# Minibinder design against Synechocystis bS6

Target, small ribosomal subunit protein bS6: MLVNSYELMVILRPDLNEERVSQEVTKYQEFLTNNAAEEVSVKVWGKRRLAYQIRRFNDGIYVLFNFNGEGQQIALIERDMRLNDNVMRFLSIKLTPEKPEKEKKAKAVAVEA

Starting binder, 69 residues: GEEEEEEEEEEAREDITLLLAYYEERRRREGGVSKAEIIAEIAEYLRRRFPPRNAERFIRMLRDALRRQ

This is the structural model for those sequences.
Amino acid sequence: MLVNSYELMVILRPDLNEERVSQEVTKYQEFLTNNAAEEVSVKVWGKRRLAYQIRRFNDGIYVLFNFNGEGQQIALIERDMRLNDNVMRFLSIKLTPEKPEKEKKAKAVAVEA
Amino acid sequence: GEEEEEEEEEEAREDITLLLAYYEERRRREGGVSKAEIIAEIAEYLRRRFPPRNAERFIRMLRDALRRQ
Repeated sequence: MLVNSYELMVILRPDLNEERVSQEVTKYQEFLTNNAAEEVSVKVWGKRRLAYQIRRFNDGIYVLFNFNGEGQQIALIERDMRLNDNVMRFLSIKLTPEKPEKEKKAKAVAVEA
Repeated sequence: GEEEEEEEEEEAREDITLLLAYYEERRRREGGVSKAEIIAEIAEYLRRRFPPRNAERFIRMLRDALRRQ
């Protein structure tokens, strides 16, 4: 079973208010969960200056999603984002291409006193 | 062709914009990521995404964008 860690960085239109941003975040967080992504988390970084303009905007609202999966989620969510006018750019990053081998990731072990 | 390269260049600019913000935030939060590592990570992405000839040009664009920060 080949599982990879992904980060999906999204740039939203800077003219969205906080409620709209929250709606988009929730939508895609649920999208990932509904498509077999695991360990889904999200962080909204906020509005930031763009190094290069996108759609003539000089700013964008950055949102970072993290999840684990085999990668089929990427094509699906990107297809939806391409149709979403509120999403200006998105880019998926495969953090570590794991070889098929025994589990290498440190297990989450809660060691409490 | 020239039209395809112009489209790739626009995509590269947008990718660089996104990736710079991505890695700079990691640098702020983790504290262990150097500028050299950021350049290396983004350059590797560009080399995988674009043809080698174009990737080298886009890596120069990456370095230019970093100088403006």

The site was a β-sheet face carrying target M9, I11, W45, Y62, L91 and I93, with charges at E7, K43, R48 and R89 and a neighboring loop spanning L50 to I54. The binder laid helix 1 across it, with a few contacts from helices 2 and 3. All mutations below were in the binder. Structures and binding changes alike were computed, and none was measured in the lab.

## Round 1: T17N+R29K

In helix 1, T17 touched target L50 and A51 and hydrogen-bonded to the Y52 backbone, while R29 sat near the like-charged target K43. With T17N+R29K, the binder's predicted hold tightened, making this the current lead. N17 bonded to the backbone of both target A51 and Y52, and K29 had no steady contact. Better loop anchoring or reduced repulsion could explain the gain.

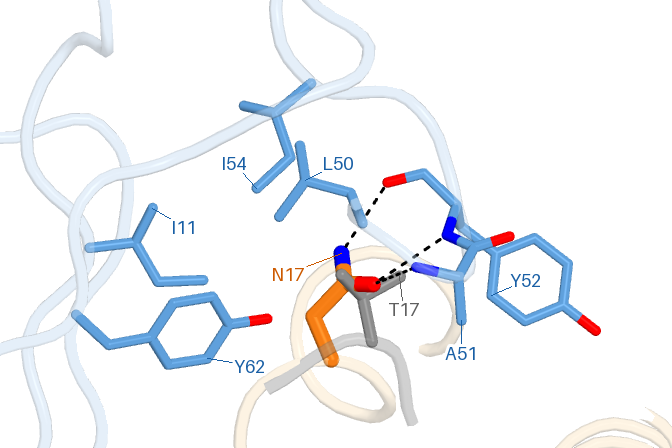
T17N near target L50, A51 and Y52, with the old side chain gray, the new one orange and target residues blue. These views use one predicted model apiece and draw its polar contacts as dashes; the text goes by what most predictions agree on, which may be fewer bonds.

## Round 2: I16Y

I16, in helix 1, rested against target Y52. I16Y strongly disfavored binding in the prediction. Tyrosine kept that contact, but binder L18 lost target V10 and binder E24 lost target W45, suggesting that the ring disturbed the helix's seating.

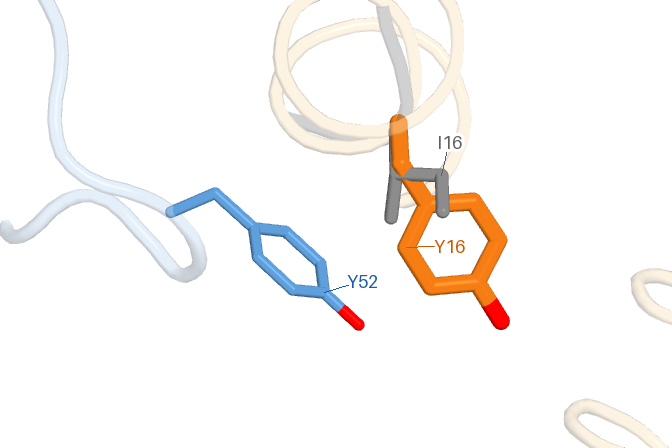
I16Y beside target Y52.

## Round 3: N17S+L18M

N17 gripped the target loop, and its neighbor L18 nestled among target M9, V10, I11, R89, F90 and L91. The binder bearing N17S+L18M was predicted to engage far less tightly than the current lead. Serine kept only the bond to the target Y52 backbone, and methionine lost target V10. Either loss may have mattered.

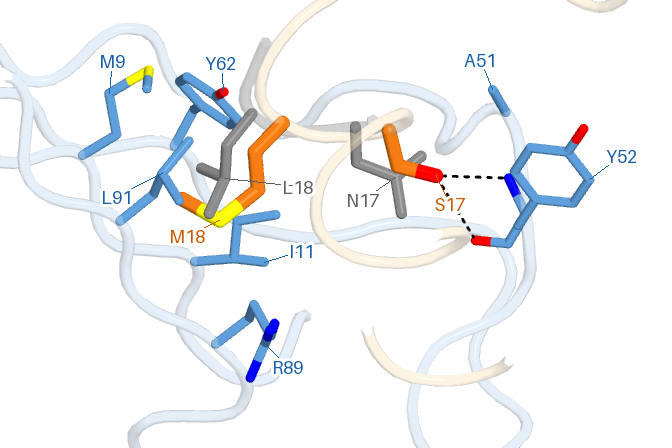
N17S+L18M among target M9, I11, A51, Y52 and L91.

## Round 4: A21D

A21, in helix 1, lay against target W45 and Y62. The computed affinity of the A21D variant came out far behind the current lead's. The binder shifted, leaving aspartate just grazing target A51. Burying a charge against two aromatic rings was probably too costly.

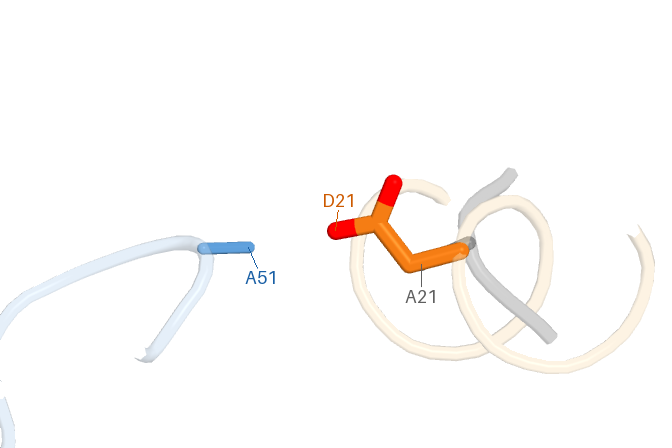
A21D near target A51, with the old binder laid onto the new pose.

## Round 5: I16L+E24D

Along helix 1, I16 touched target Y52, while E24 leaned on target W45 and formed a salt bridge with R48. I16L+E24D greatly weakened predicted binding. Leucine still met target Y52, but aspartate held no steady contact. One carbon shorter than glutamate, it probably could not reach, though I16L may share the blame.

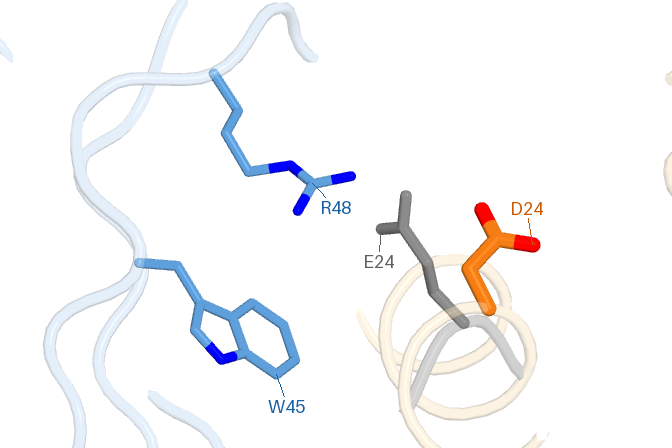
E24D near target W45 and R48.

## Round 6: N17Y+Y22M

N17 bonded to the target loop, and Y22, further along helix 1, covered target M9 and I93. With N17Y+Y22M, the modelled hold loosened sharply. No reliable placement of the binder emerged, so contacts could not explain the result. Losing asparagine's compact amide was one plausible cause.

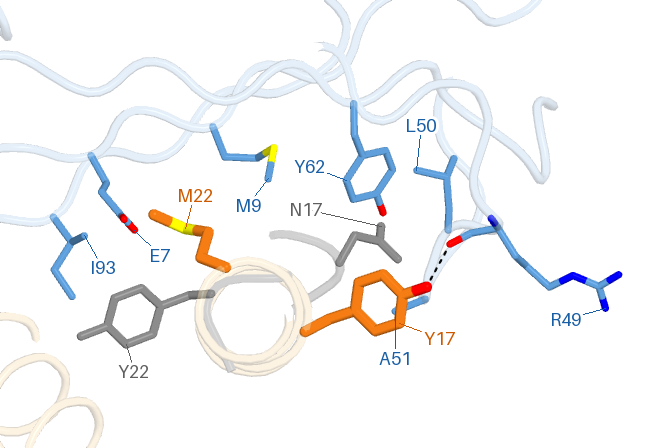
N17Y+Y22M with target M9, L50, A51 and I93.

## Round 7: R13K

R13, in helix 1, lay against target Y52. R13K favored binding in the prediction and was carried forward. Lysine kept the same contact, while binder N17 stopped packing against target Y52. Neither observation accounted for the gain.

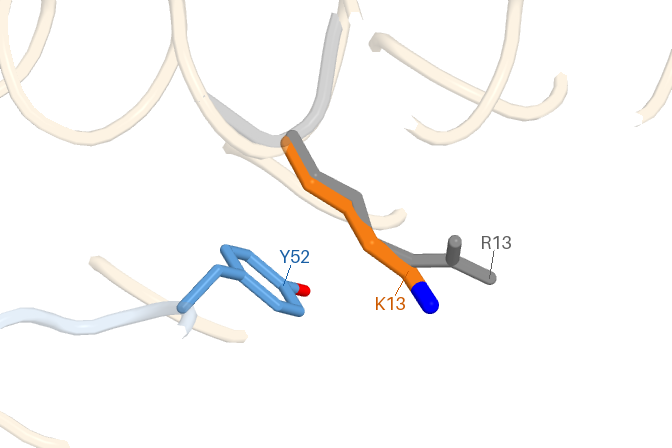
R13K beside target Y52.

## Round 8: Y22A+A65M

Y22 covered target M9 and I93, whereas A65, in helix 3, only brushed target A51. The binder bearing Y22A+A65M was expected to engage much less tightly than the current lead. Alanine scarcely reached target M9 and W45, while methionine pressed against target A51 and Y52. An underfilled sheet patch, a crowded loop or both may have been responsible.

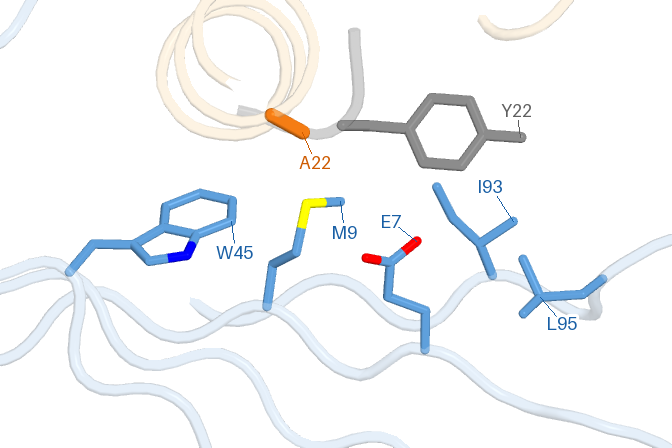
Y22A near target M9, W45 and I93.

## Round 9: D15A+K29R

In helix 1, D15 formed a salt bridge with target R89 and touched L91. K29 by now paired with target E7. The predicted affinity of the D15A+K29R variant fell far behind the current lead's, and its placement was uncertain. Because arginine at 29 had been compatible with the starting complex, removal of the D15 charge was the likelier cause.

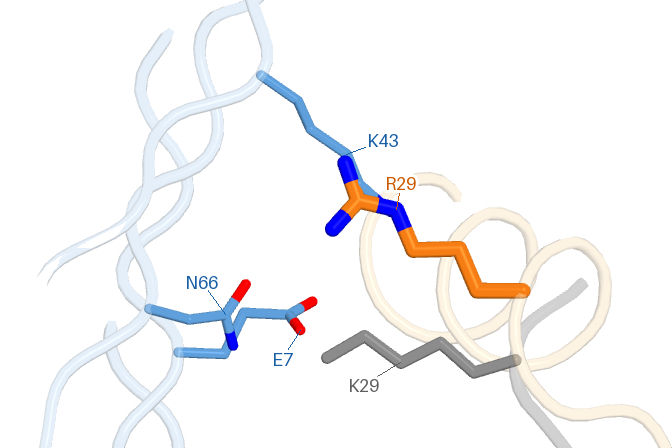
K29R near target E7, K43 and N66, with the variant laid onto the earlier design's pose.

## Round 10: E10R+K35P

Neither E10 in helix 1 nor K35 in helix 2 made steady contact with the target. E10R+K35P strengthened predicted binding and became the current lead. The new residues also stayed clear of the target, so any explanation was indirect, perhaps altered surface charge or proline stiffening the start of helix 2.

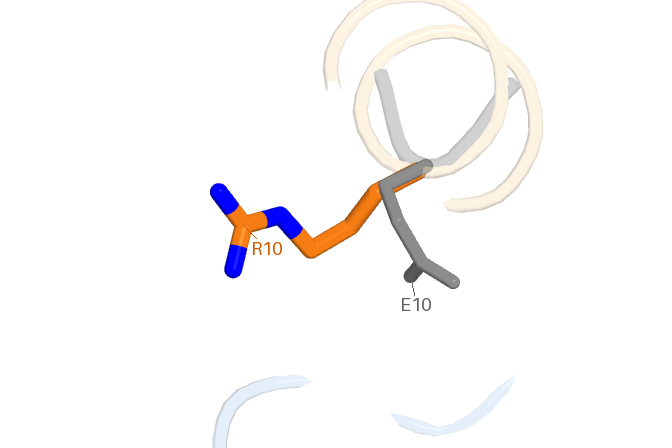
E10R, with no target residue close enough to draw.

## Round 11: A65V

A65, in helix 3, now had no steady target contact. With A65V, the computed hold loosened greatly. Valine reached target Y52, but helix 1 lost contacts with target W45, L64 and L91. As with the earlier methionine, extra bulk beside the loop may have unsettled the main interface.

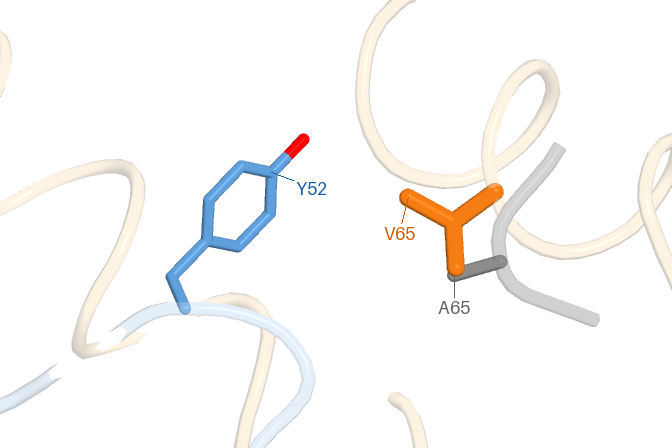
A65V beside target Y52.

## Round 12: E11R+G32A

E11, in helix 1, grazed target R89, and G32 sat in a binder loop with no steady contact. E11R+G32A heavily disfavored modelled binding. R11 brought a positive charge near target R89, while A32 gained no partner. Repulsion was a likely cause, although replacing glycine could also have strained the loop.

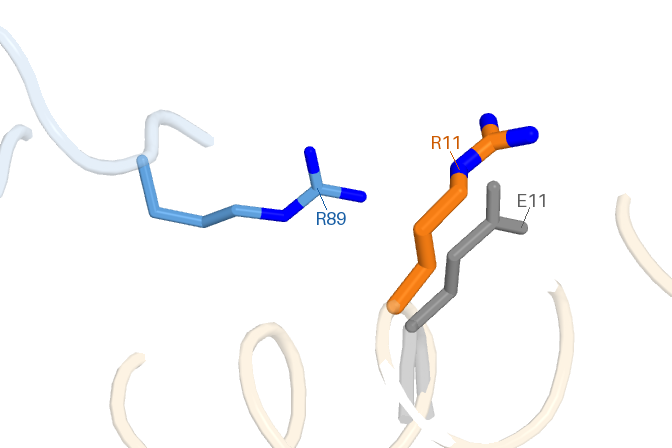
E11R near target R89.

## Round 13: E14Q+E25V

In helix 1, E14 touched target I54 and formed a salt bridge with R89. E25 paired with target K43 and touched W45 and L64. The binder bearing E14Q+E25V was predicted to engage about as tightly as the current lead, which stayed in place. Glutamine kept the packing and hydrogen-bonded to target R89, while valine retained only target W45. Both charges appeared dispensable, unless the mutations offset each other.

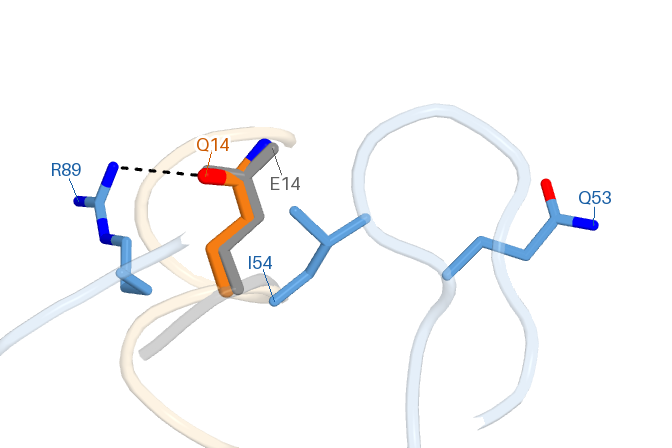
E14Q near target Q53, I54 and R89.

## Round 14: A21M+R68Y

A21 lay against target W45 and Y62, and R68, in helix 3, skimmed target Y52. The expected affinity of the A21M+R68Y variant came out behind the current lead's. Methionine added contacts with target M9, V63 and L64, while tyrosine had no steady partner. More contacts did not mean a better design, possibly because position 21 had little spare room.

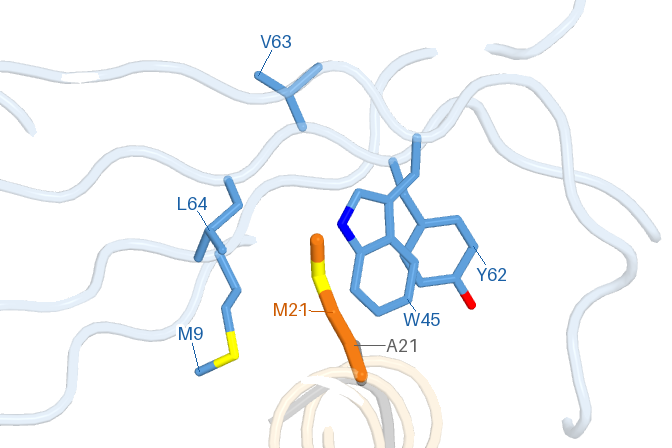
A21M among target M9, W45, Y62, V63 and L64.

## Round 15: D15Q+M61F

D15 paired with target R89 and touched L91, while M61, in helix 3, rested on target Y52. D15Q+M61F weakened predicted binding. Glutamine traded the salt bridge for a hydrogen bond to the target F90 backbone, and phenylalanine hardly reached target Y52. The neutral amide may have been a poor substitute for the charge, though M61F could have contributed.

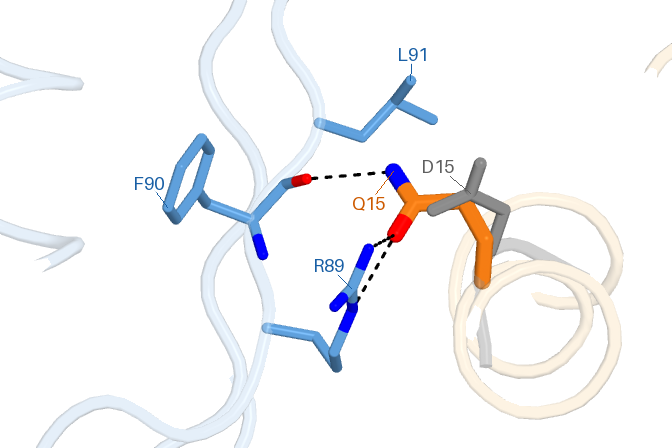
D15Q near target R89, F90 and L91.

## Round 16: D15Y

D15Y replaced the same partner of target R89 and L91, this time as a single mutation. The modelled hold loosened sharply. Tyrosine lost both contacts and only brushed target F90. Together with the alanine and glutamine variants, this suggested that position 15 needed a compact acidic side chain.

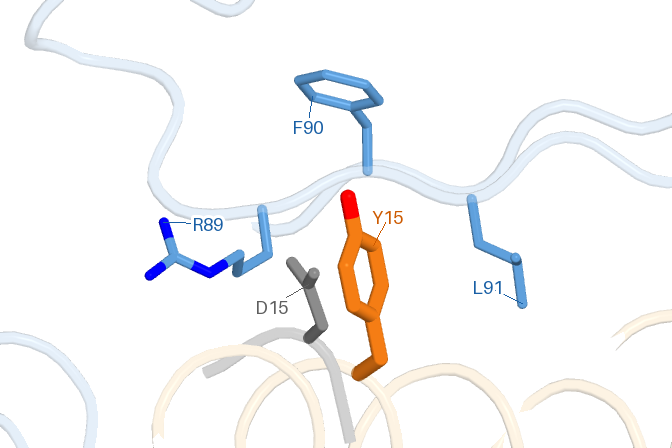
D15Y near target R89, F90 and L91.

## Round 17: Y22L+E37R

Y22 covered target M9 and I93, and E37, in helix 2, had no steady contact. Y22L+E37R favored predicted binding and was kept. Leucine retained both contacts and added target E7, while R37 stayed off the interface. Leucine may have fitted the sheet better, but its effect was not separated from the charge reversal.

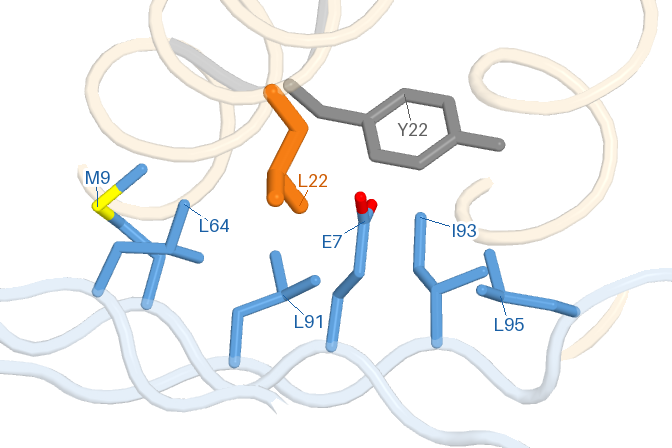
Y22L among target E7, M9, L91 and I93.

## What the target wants

The best design came from round 17 and carried E10R+R13K+T17N+Y22L+R29K+K35P+E37R. Its predicted binding was far better than the starting binder's, with a confidently modelled interface.

Final binder: GEEEEEEEEREAKEDINLLLALYEERRRKEGGVSPARIIAEIAEYLRRRFPPRNAERFIRMLRDALRRQ

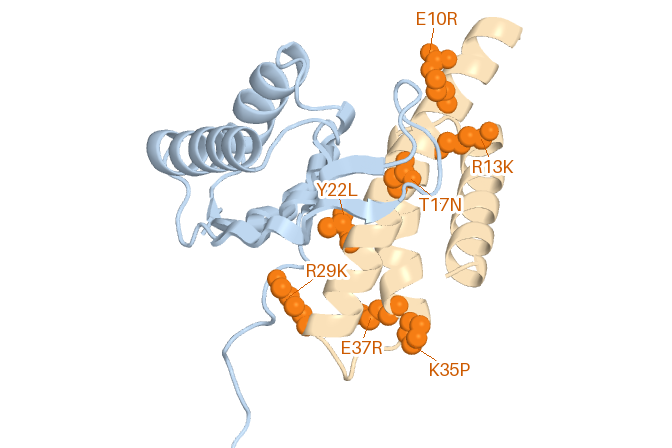
The final complex, with the target pale blue, the binder pale orange and side chains that differ from the start as orange spheres.

The predictions favor an interface carried by helix 1. Its hydrophobic center has leucine at binder position 18 against target M9, I11 and L91, a small alanine at 21 against target W45 and Y62, and leucine at 22 over target M9 and I93. At the target's Y52 loop, they favor lysine at 13, isoleucine at 16 and asparagine at 17 to bond with the backbone. Around the rim, they favor aspartate at 15 for target R89, glutamate at 24 for target R48 and lysine at 29 for target E7. Positions 14 and 25 appear more forgiving.

The predictions argue against charge at 21, aromatic rings at 15 or 16, and added bulk at 65. With less certainty, because these came in paired mutations, they also disfavor enlarging 21, trimming 22 to alanine, shortening 24 and adding positive charge near target R89.